The target was human lysosomal thioesterase PPT2: SYKPVIVVHGLFDSSYSFRHLLEYINETHPGTVVTVLDLFDGRESLRPLWEQVQGFREAVVPIMAKAPQGVHLICYSQGGLVCRALLSVMDDHNVDSFISLSSPQMGQYGDTDYLKWLFPTSMRSNLYRICYSPWGQEFSICNYWHDPHHDDLYLNASSFLALINGERDHPNATVWRKNFLRVGHLVLIGGPDDGVITPWQSSFFGFYDANETVLEMEEQLVYLRDSFGLKTLLARGAIVRCPMAGISHTAWHSNRTLYETCIEPWLS

The starting antibody Fv, numbered sequentially along each chain, was: VH: QVQLVQSGAEVKKPGSSVKVSCKASGGTFSNYAISWVRQAPGQGLEYLGYIIPIYGTANYNEKFKGRVTITADKSTSTAYMELSSLRSEDTAVYYCARGSKYFDSTPYYMDVWGQGTMVTVSS VL: DVVMTQSPLSLPVTLGQPASISCRSSQSLVHSDGNTYLYWFQQRPGQSPRRLIYKVSNRDSGVPDRFSGSGSGTDFTLKISRVEAEDVGVYYCMQGTYWPPTFGQGTKLEIK

Structure prediction before any mutation:
């Protein structure tokens, strides 16, 4: 039989968004138990990411306990950051495949309708003034805001991303790395036509330097220092990169070709 | 400076296929999107699709989905566009153009264009 | 698809006089990265298109300063301050913010 699958949604999202993904899994892996976690829906997805990690942790424990052979995670957009932090803080997780669907893994530096709704007069060049304040860090979007022109403020103020990336010292960093490395496969999915994740290469742990030139994963300090295990995972052959053109941000979980190419092979 | 040189003109029968090549010289190839655009005689420009050679990732305008295939050979710095099930309305000049580096927000920059390849579909 | 509408479609101009070409998009072209991916191309008779302007107002290398681009949101303009004989051809706007990229119908500039 197939390992159970746990699905974690993104910003302003809910469990209903994954109905097509559920259909695809049922067709190719009949009998698979799939749980789409119905937590922090809609506006609740703006709560601090550490708060969300705690809630999702509580929800996954009984699912993992019932499946000693392991589980798979499929995590969409903001949900991919929640899942990565989850894998770091849980010393007892049994995740085989961590499948990241167009998640801003190295952060976000792009204007979106959601940011304009929250901060209507702000632009990406000045949003650091809001996001890198204690008040701003109470919003999930700001927890992974990564302004390449204010790296000193990011490193100082980020309550979430700089910590789980090992960019700022933390007493638990060694344990978090050990826990994350217990994952069987890290499957990174994204593409140039996403339209929201900026740069889109953030889904593959790429990101802007100070000149807004994108550096690939292997050029990032967090990779080179192996701060949370990326270099070790790549050397182990555990990182799968599955880019796909032509998919907009809201379509990753409802595209059959994407599912068959990038997701299905990893749902053993 | 980068130059894009395309294969020569072709005359094809309806129902057949055509494969147009686009060779890049004088610059890096794999890091840039290569776009394909066509222009029917006396008409405007129509975007077909692109490929990002370093990833092998291609995307196609839905209008041509199922009939167009875009590929690349990094070792020869050459992109290819193949159009199948040709019709008389596919008679056009087909251009390749260098798009943005795959690091940019969009791949559609098209700063350097090939000379064009005339494809004539007639019985 | 984003519809790009150019006006005029035919533009006869006296040598040395200004010319102005309008391009309107069916939706805002402002990308999440703050840029507006609006381009202008020139196609001289018998030649491949040549990019003149990228991201609304930036001239490409080798493009004369008599060409200028402006606009925002959905409304864009290409201006030629003093038309010269070599400017004869068809001018296209294109948006690159949304998939698929789409072109305007073209504006044929002629010397009268």
């Amino acid at each position: 039989s197939y390992k159970p699958v746990i699905v974690v949604h993104g910003l302003f999202d809910s469990s209903y968004s994954f109905r097509h993904l559920l259909e695809y899994i049922n067709e190719t892996h009949p009998g698979t138990v799939v749980t789409v976690l119905d937590l922090f829906d809609g506006r609740e997805s703006l709560r601090p990411l550490w708060e969300q990690v705690q809630g999702f942790r509580e929800a996954v424990v009984p699912i993992m306990a019932k499946a000693p052979q392991g589980v798979h995670l499929i995590c969409y957009s903001q949900g991919g950051l929640v899942c990565r932090a989850l894998l770091s803080v849980m010393d007892d997780h049994n995740v085989d495949s961590f499948i990241s669907l167009s998640s801003p893994q190295m952060g976000q530096y792009g204007d979106t309708d959601y940011l304009k709704w929250l901060f209507p007069t702000s632009m990406r060049s000045n949003l650091y003034r809001i996001c890198y304040s204690p008040w701003g860090q109470e919003f999930s979007i700001c927890n992974y805001w990564h302004d390449p022109h204010h790296d000193d403020l990011y490193l100082n103020a980020s309550s979430f991303l700089a910590l789980i990336n090992g960019e700022r010292d933390h007493p638990n960093a060694t344990v978090w790395r050990k826990n994350f490395l217990r994952v069987g496969h890290l499957v990174l999915i994204g593409g140039p036509d996403d339209g929201v994740i900026t740069p889109w290469q953030s889904s593959f742990f790429g990101f802007y330097d100070a000149n807004e030139t994108v550096l690939e994963m292997e050029e990032q300090l967090v990779y080179l220092r192996d701060s949370f295990g990326l270099k070790t995972l790549l050397a182990r052959g555990a990182i799968v990169r599955c880019p796909m053109a032509g998919i907009s941000h809201t379509a990753w979980h409802s595209n059959r070709t994407l599912y068959e190419t990038c997701i299905e092979p990893w749902l053993s | 400076q980068v130059q894009l040189v395309q294969s020569g003109a072709e005359v094809k029968k309806p129902g057949s296929s055509v494969k147009v090549s686009c060779k890049a010289s004088g610059g890096t190839f794999s890091n840039y999107a290569i776009s394909w655009v066509r222009q029917a005689p006396g008409q405007g420009l129509e975007y077909l699709g692109y490929i990002i050679p370093i990833y092998g990732t291609a995307n196609y305008n839905e209008k041509f989905k199922g009939r167009v295939t875009i590929t690349a050979d990094k070792s020869t710095s050459t992109a290819y566009m193949e159009l199948s099930s040709l019709r008389s309305e596919d008679t056009a000049v087909y251009y390749c153009a260098r798009g943005s580096k795959y690091f940019d927000s969009t791949p559609y920059y098209m700063d350097v264009w090939g000379q064009g390849t005339m494809v004539t579909v007639s019985s | 698809d984003v519809v790009m509408t150019q006006s005029p479609l035919s533009l006869p101009v006296t040598l040395g006089q200004p010319a102005s070409i309008s391009c309107r998009s069916s939706q805002s072209l402002v990308h999440s990265d703050g840029n507006t991916y609006l381009y202008w191309f020139q196609q001289r008779p018998g030649q491949s298109p040549r990019r003149l302007i990228y991201k609304v107002s930036n001239r490409d290398s080798g493009v004369p300063d008599r060409f200028s681009g402006s606009g925002s949101g959905t409304d864009f303009t290409l201006k030629i301050s003093r038309v010269e004989a070599e400017d004869v051809g068809v001018y296209y706007c294109m948006q690159g913010t949304y998939w698929p990229p789409t072109f305007g119908q073209g504006t044929k500039l002629e010397i009268k």

Every structure and binding outcome here is a prediction, with no experimental measurement behind it.

The first mutant carried heavy N59H, in CDR-H2. The starting antibody could not be placed reliably on PPT2, so Asn59 had no contacts to assign. Introducing the swap brought no shift in predicted binding, which stayed poor, and the starting design remained the parent sequence.

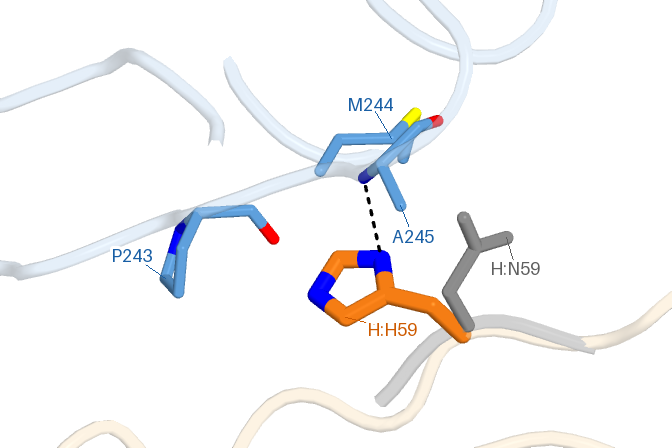
Heavy N59H near target Pro243, Met244 and Ala245, with the old binder overlaid on the new pose, the old side chain gray, the new one orange and target residues blue. Throughout, dashed lines are the polar contacts of just the one model drawn; the text follows the consensus of the predictions, so the two can differ.

Light S32N changed a CDR-L1 serine whose partners were equally uncertain. It seemed to leave predicted affinity as low as before, and the swap was dropped.

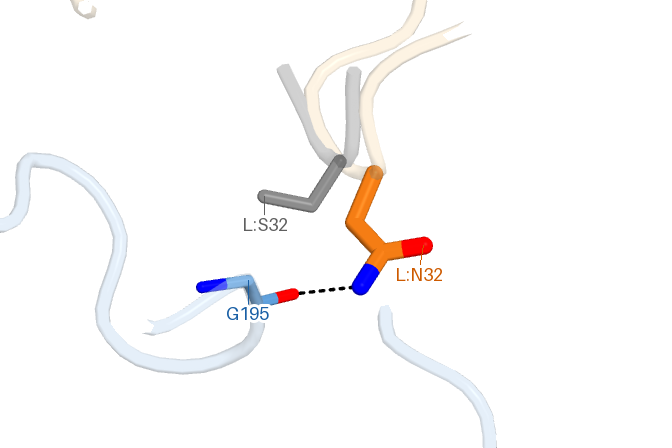
Light S32N near target Gly195, with the old binder overlaid on the new pose.

Heavy A33Y replaced a CDR-H1 alanine, again without assignable contacts. This mutant was expected to bind far more strongly than the parent sequence, and took its place. Tyr33 rested against target Ala245, suggesting that the large ring provided a foothold beyond the reach of a methyl group.

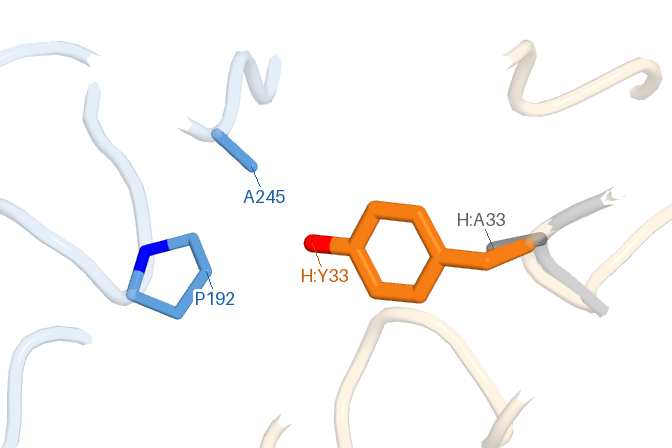
Heavy A33Y near target Pro192 and Ala245, with the old binder overlaid on the new pose.

Heavy Y33A/Y102W removed that ring from target Ala245 and enlarged CDR-H3's Tyr102, which lay against target Pro243. What it produced was probably weaker predicted binding, so it was set aside. Ala33 made no lasting contact, although light Trp99 now met Ala245, and heavy Trp102 spread across target Trp200, Phe204 and Pro243. Those gains may not have covered the loss of Tyr33.

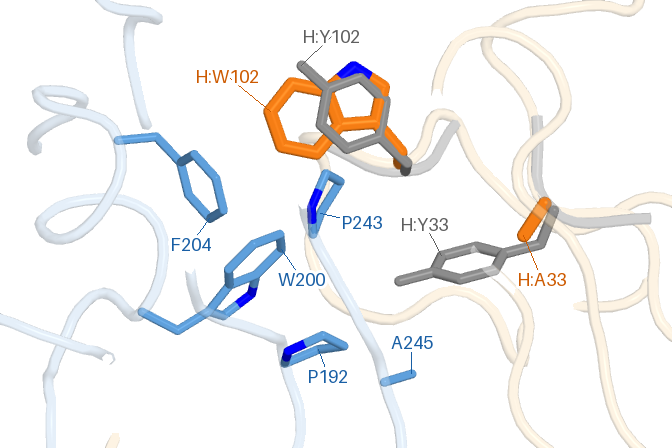
Heavy Y33A/Y102W with target Pro192, Trp200, Phe204, Pro243 and Ala245.

Heavy Y33A/I54E/N59S/Y102W combined the same pair with two CDR-H2 swaps. Ile54 had no stable partner, while Asn59 hydrogen-bonded to the backbone of target Ala245. Introducing all four improved predicted binding, giving a new parent sequence. Ser59 kept the bond and also nestled against Ala245, as did light Trp99. Heavy Trp102 covered target Trp200, Phe204, Arg241 and Pro243, and heavy Tyr55 bonded to Arg241, though heavy Tyr50 and light His31 lost hydrogen bonds. Only I54E/N59S separated this mutant from the previous one. Serine's close fit may have helped, but Glu54 could have contributed even without a steady contact.

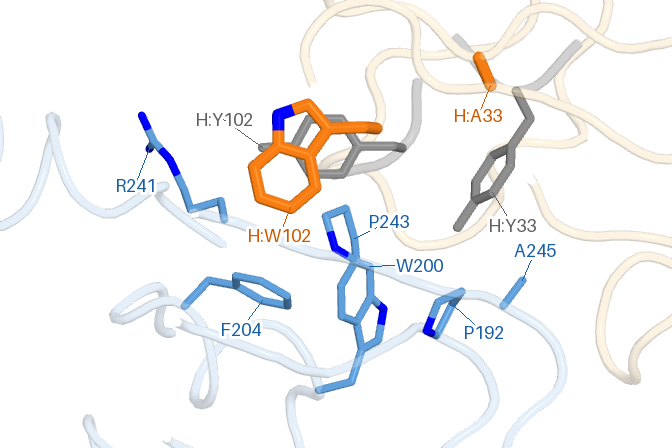
Heavy Y33A/Y102W with target Trp200, Phe204, Arg241, Pro243 and Ala245.

Heavy S59N/D104G altered the serine on target Ala245 and a CDR-H3 aspartate that grazed target Trp200 and Gln201. The pair left modelled affinity far lower and was discarded. Asn59 held the backbone bond but lost the packing, Gly104 only brushed Gln201, and heavy Tyr55 lost its bond to target Arg241. A poorer fit at 59 or a floppier loop with glycine could have been responsible.

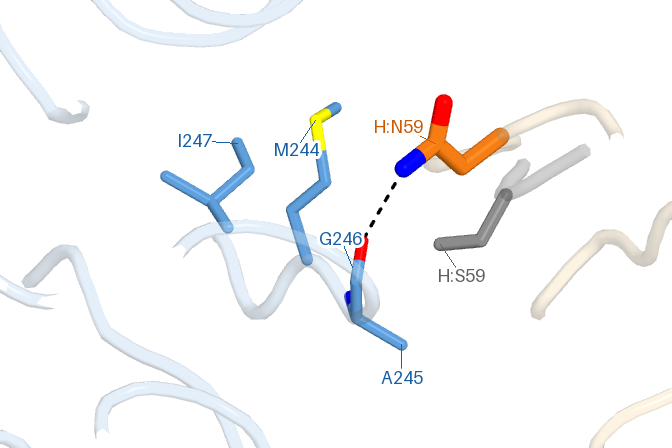
Heavy S59N beside target Met244, Ala245, Gly246 and Ile247.

Next, heavy S59N came with light D33S. Ser59 sat against target Ala245, while Asp33, in CDR-L1, skimmed target Arg124 and Tyr208. Binding was expected to be weaker than that of the parent sequence, which stayed in place. Asn59 again kept only its hydrogen bond, and light Ser33 had no regular partner. Heavy Tyr50 and Pro107 reached Ala245 and heavy Lys65 bonded to target Thr257, apparently too little to offset losses that included heavy Tyr55's bond to target Arg241.

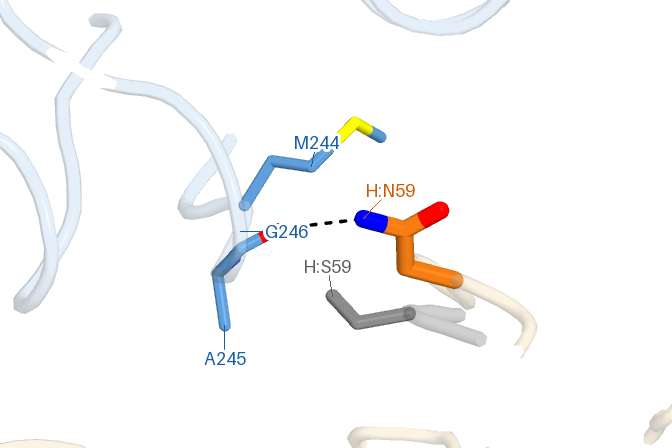
Heavy S59N beside target Met244, Ala245 and Gly246.

Heavy F103L/Y108R changed two CDR-H3 aromatics. Phe103 lay across target Gln201, Val214, Leu215 and Glu216, and Tyr108 just reached target Asp193. The result was essentially unaltered predicted binding, and neither swap was kept. Leu103 retained a backbone hydrogen bond to Gln201 but let go of Val214 and Leu215. Arg108 formed a salt bridge with Asp193, and heavy Lys101 formed one with Glu216, so new charge pairs may have balanced the lost hydrophobic contact.

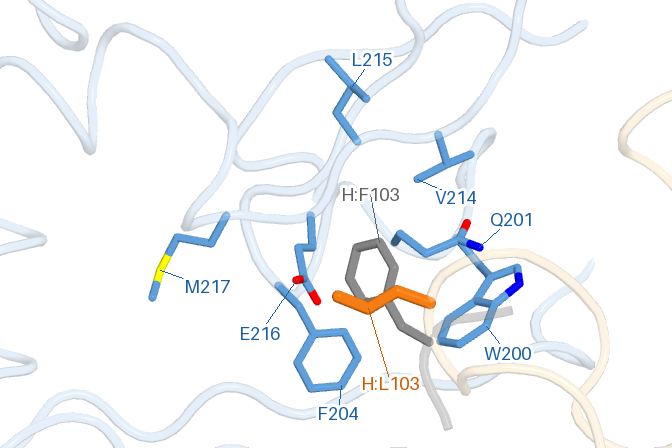
Heavy F103L among target Gln201, Val214, Leu215 and Glu216.

Heavy T57I/S59N changed both the serine on target Ala245 and Thr57, which touched target Cys242 and Pro243 and bonded to the latter's backbone. Introducing the pair brought a steep decline in predicted binding, and it was dropped. The antibody no longer had a dependable placement. Isoleucine lacks threonine's hydroxyl, so a lost hydrogen bond plausibly compounded the change at 59.

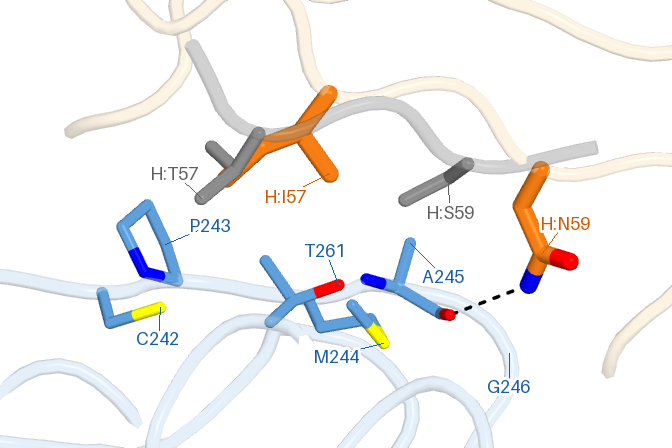
Heavy T57I/S59N along target Cys242, Pro243, Met244 and Ala245.

Heavy S35N and light S32Y replaced two serines, the first without a steady contact and the second at the edge of target Gly195 and Thr198. They seemed to leave computed affinity about where it was, and the parent sequence stood. Asn35 remained unengaged, while Tyr32 covered target Asp194 through Thr198 and bonded to the backbones of Gly195 and Ile197. Heavy Ser59 lost its packing on target Ala245, but the contacts did not clearly explain why so much added surface brought no gain.

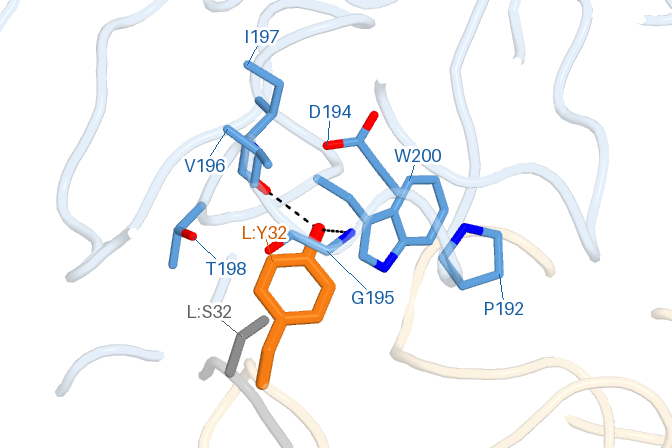
Light S32Y beside target Asp194, Gly195, Val196, Ile197 and Thr198.

Light H31R/Y98R replaced His31 in CDR-L1, which brushed target Pro192, and Tyr98 in CDR-L3, which brushed target Asp193. This mutant was expected to bind far more strongly and became the parent sequence. Arg31 bonded to the Pro192 backbone and formed a salt bridge with Asp193. Heavy Tyr108 also settled against Asp193, and light Ser32 made a backbone bond with target Asp111. Arg98 found no lasting partner, making Arg31's reach and positive charge the likelier explanation, though neither swap was tested alone.

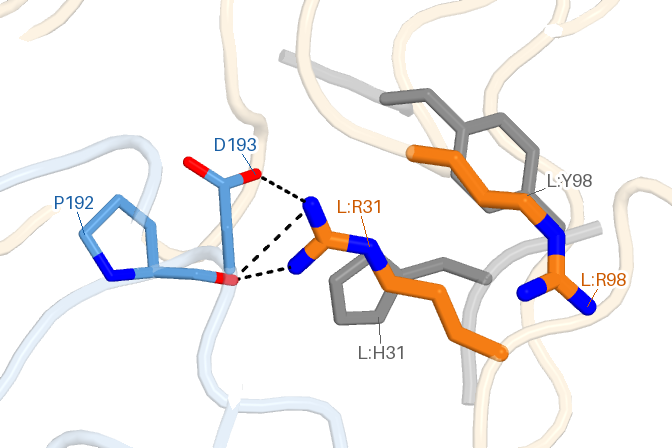
Light H31R/Y98R with target Pro192 and Asp193.

Heavy G56S/S59N changed a CDR-H2 glycine with no consistent contact, plus the serine on target Ala245. What it produced was much weaker predicted binding, and it went no further. Ser56 gained no partner, and Asn59 kept the backbone bond but leaned on target Met244 instead of Ala245. Glycine allows backbone shapes that serine resists, so loop strain may have contributed.

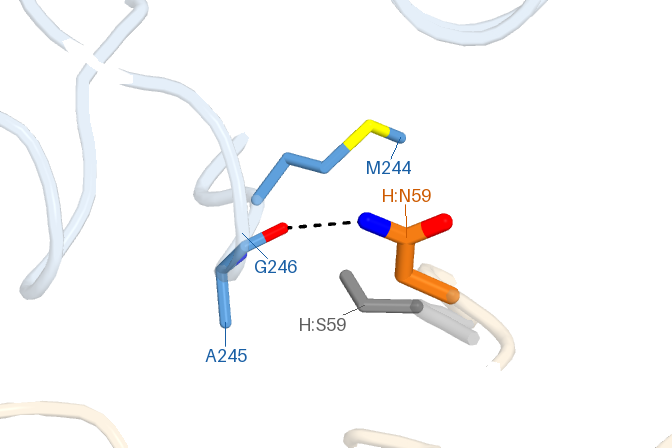
Heavy S59N with target Met244, Ala245 and Gly246.

Heavy W102Y/Y108R replaced the tryptophan on target Trp200, Phe204 and Pro243, and the tyrosine that now touched and hydrogen-bonded to target Asp193. Introducing them caused a large drop in predicted binding, so neither was kept. Tyr102 reached target Pro192 but lost Phe204, and heavy Phe103 shifted toward that aromatic patch, abandoning target Val214 and Leu215. Arg108 paired with Asp193. Its earlier tolerance alongside F103L pointed toward the smaller ring at 102 as the problem, although Arg108 might now have been competing with light Arg31.

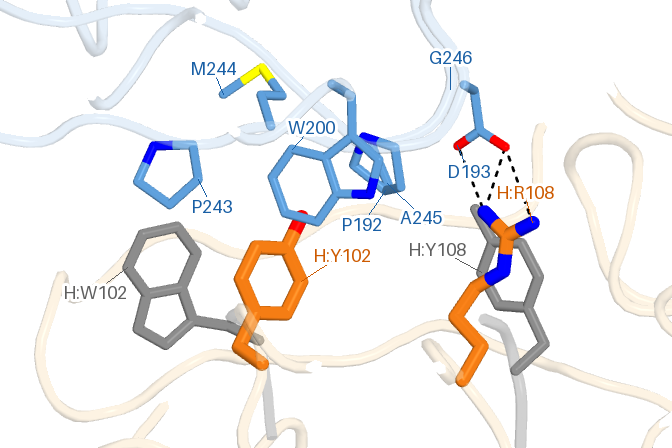
Heavy W102Y/Y108R with target Pro192, Asp193, Trp200 and Pro243.

Heavy A33Y/S59N came with light R98H. Of the old residues, only Ser59 steadily touched the target, at Ala245. The swaps seemed to leave predicted affinity roughly unchanged, and the parent sequence was retained. His98 stayed unengaged, Asn59 and heavy Tyr50 bonded to the Ala245 backbone, and Tyr33 pressed against that alanine. The ring may have supplied the packing that left with Ser59.

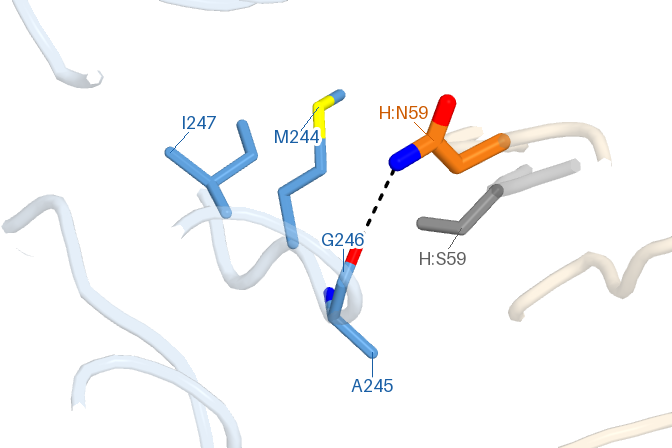
Heavy S59N near target Met244, Ala245, Gly246 and Ile247.

Heavy S59H with light R31H/R98Y changed the serine on target Ala245, the arginine holding target Pro192 and Asp193, and the unengaged Arg98. Binding was expected to be far weaker than the parent sequence's, and the mutant was dropped. His59 kept the backbone bond but lay against target Met244 and Gly246, while Tyr98 found no stable partner. His31 hydrogen-bonded to both Pro192 and Asp193 without a salt bridge, and light Ser32 lost its bond to target Asp111. The missing charge and the bulkier residue at 59 may both have mattered.

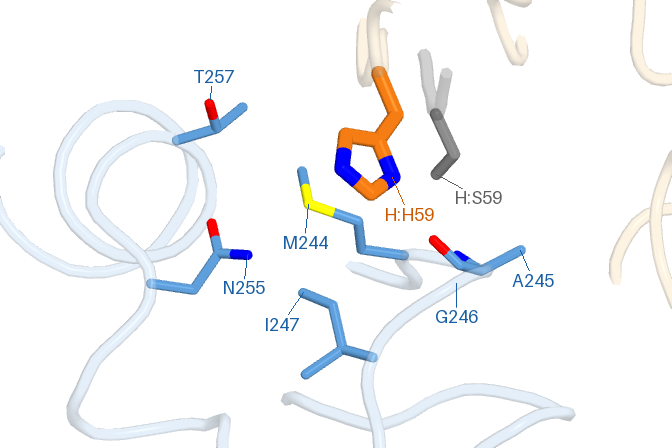
Heavy S59H near target Met244, Ala245, Gly246 and Thr257.

The best design overall carried heavy I54E/N59S/Y102W and light H31R/Y98R, with a confidently modelled interface and far better predicted binding than the start: VH: QVQLVQSGAEVKKPGSSVKVSCKASGGTFSNYAISWVRQAPGQGLEYLGYIIPEYGTASYNEKFKGRVTITADKSTSTAYMELSSLRSEDTAVYYCARGSKWFDSTPYYMDVWGQGTMVTVSS VL: DVVMTQSPLSLPVTLGQPASISCRSSQSLVRSDGNTYLYWFQQRPGQSPRRLIYKVSNRDSGVPDRFSGSGSGTDFTLKISRVEAEDVGVYYCMQGTRWPPTFGQGTKLEIK

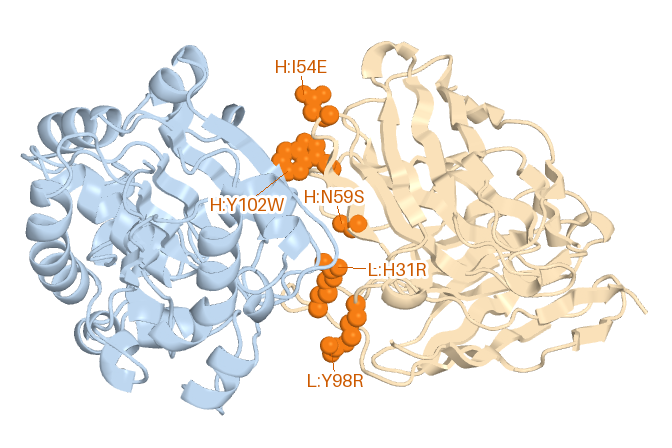
The final complex, with PPT2 pale blue, the antibody pale orange and side chains that differ from the start as orange spheres.

The predictions favored a binder that held three parts of PPT2. Along target Arg241 to Gly246, they favored small hydroxyl side chains, heavy Thr57 and Ser59, bonding to the backbone, with heavy Tyr50, Ile52 and Tyr55 and light Trp99 packed around them. On the largely hydrophobic surface nearby, they favored large aromatics: heavy Trp102 over target Trp200, Phe204 and Pro243, and heavy Phe103 over target Gln201, Val214 and Leu215, though leucine was tolerated there in one combination. At target Pro192 and Asp193, they favored a long, positive side chain, light Arg31, supported by heavy Tyr108.

The swaps to avoid, all inferred from combinations, were shrinking heavy Trp102, removing the charge at light 31, replacing heavy Gly56 or Thr57, and enlarging heavy Ser59, which was tolerated only in a mutant where heavy Tyr33 covered target Ala245. Simply adding contact, as light Tyr32 did, was no guarantee of better predicted binding.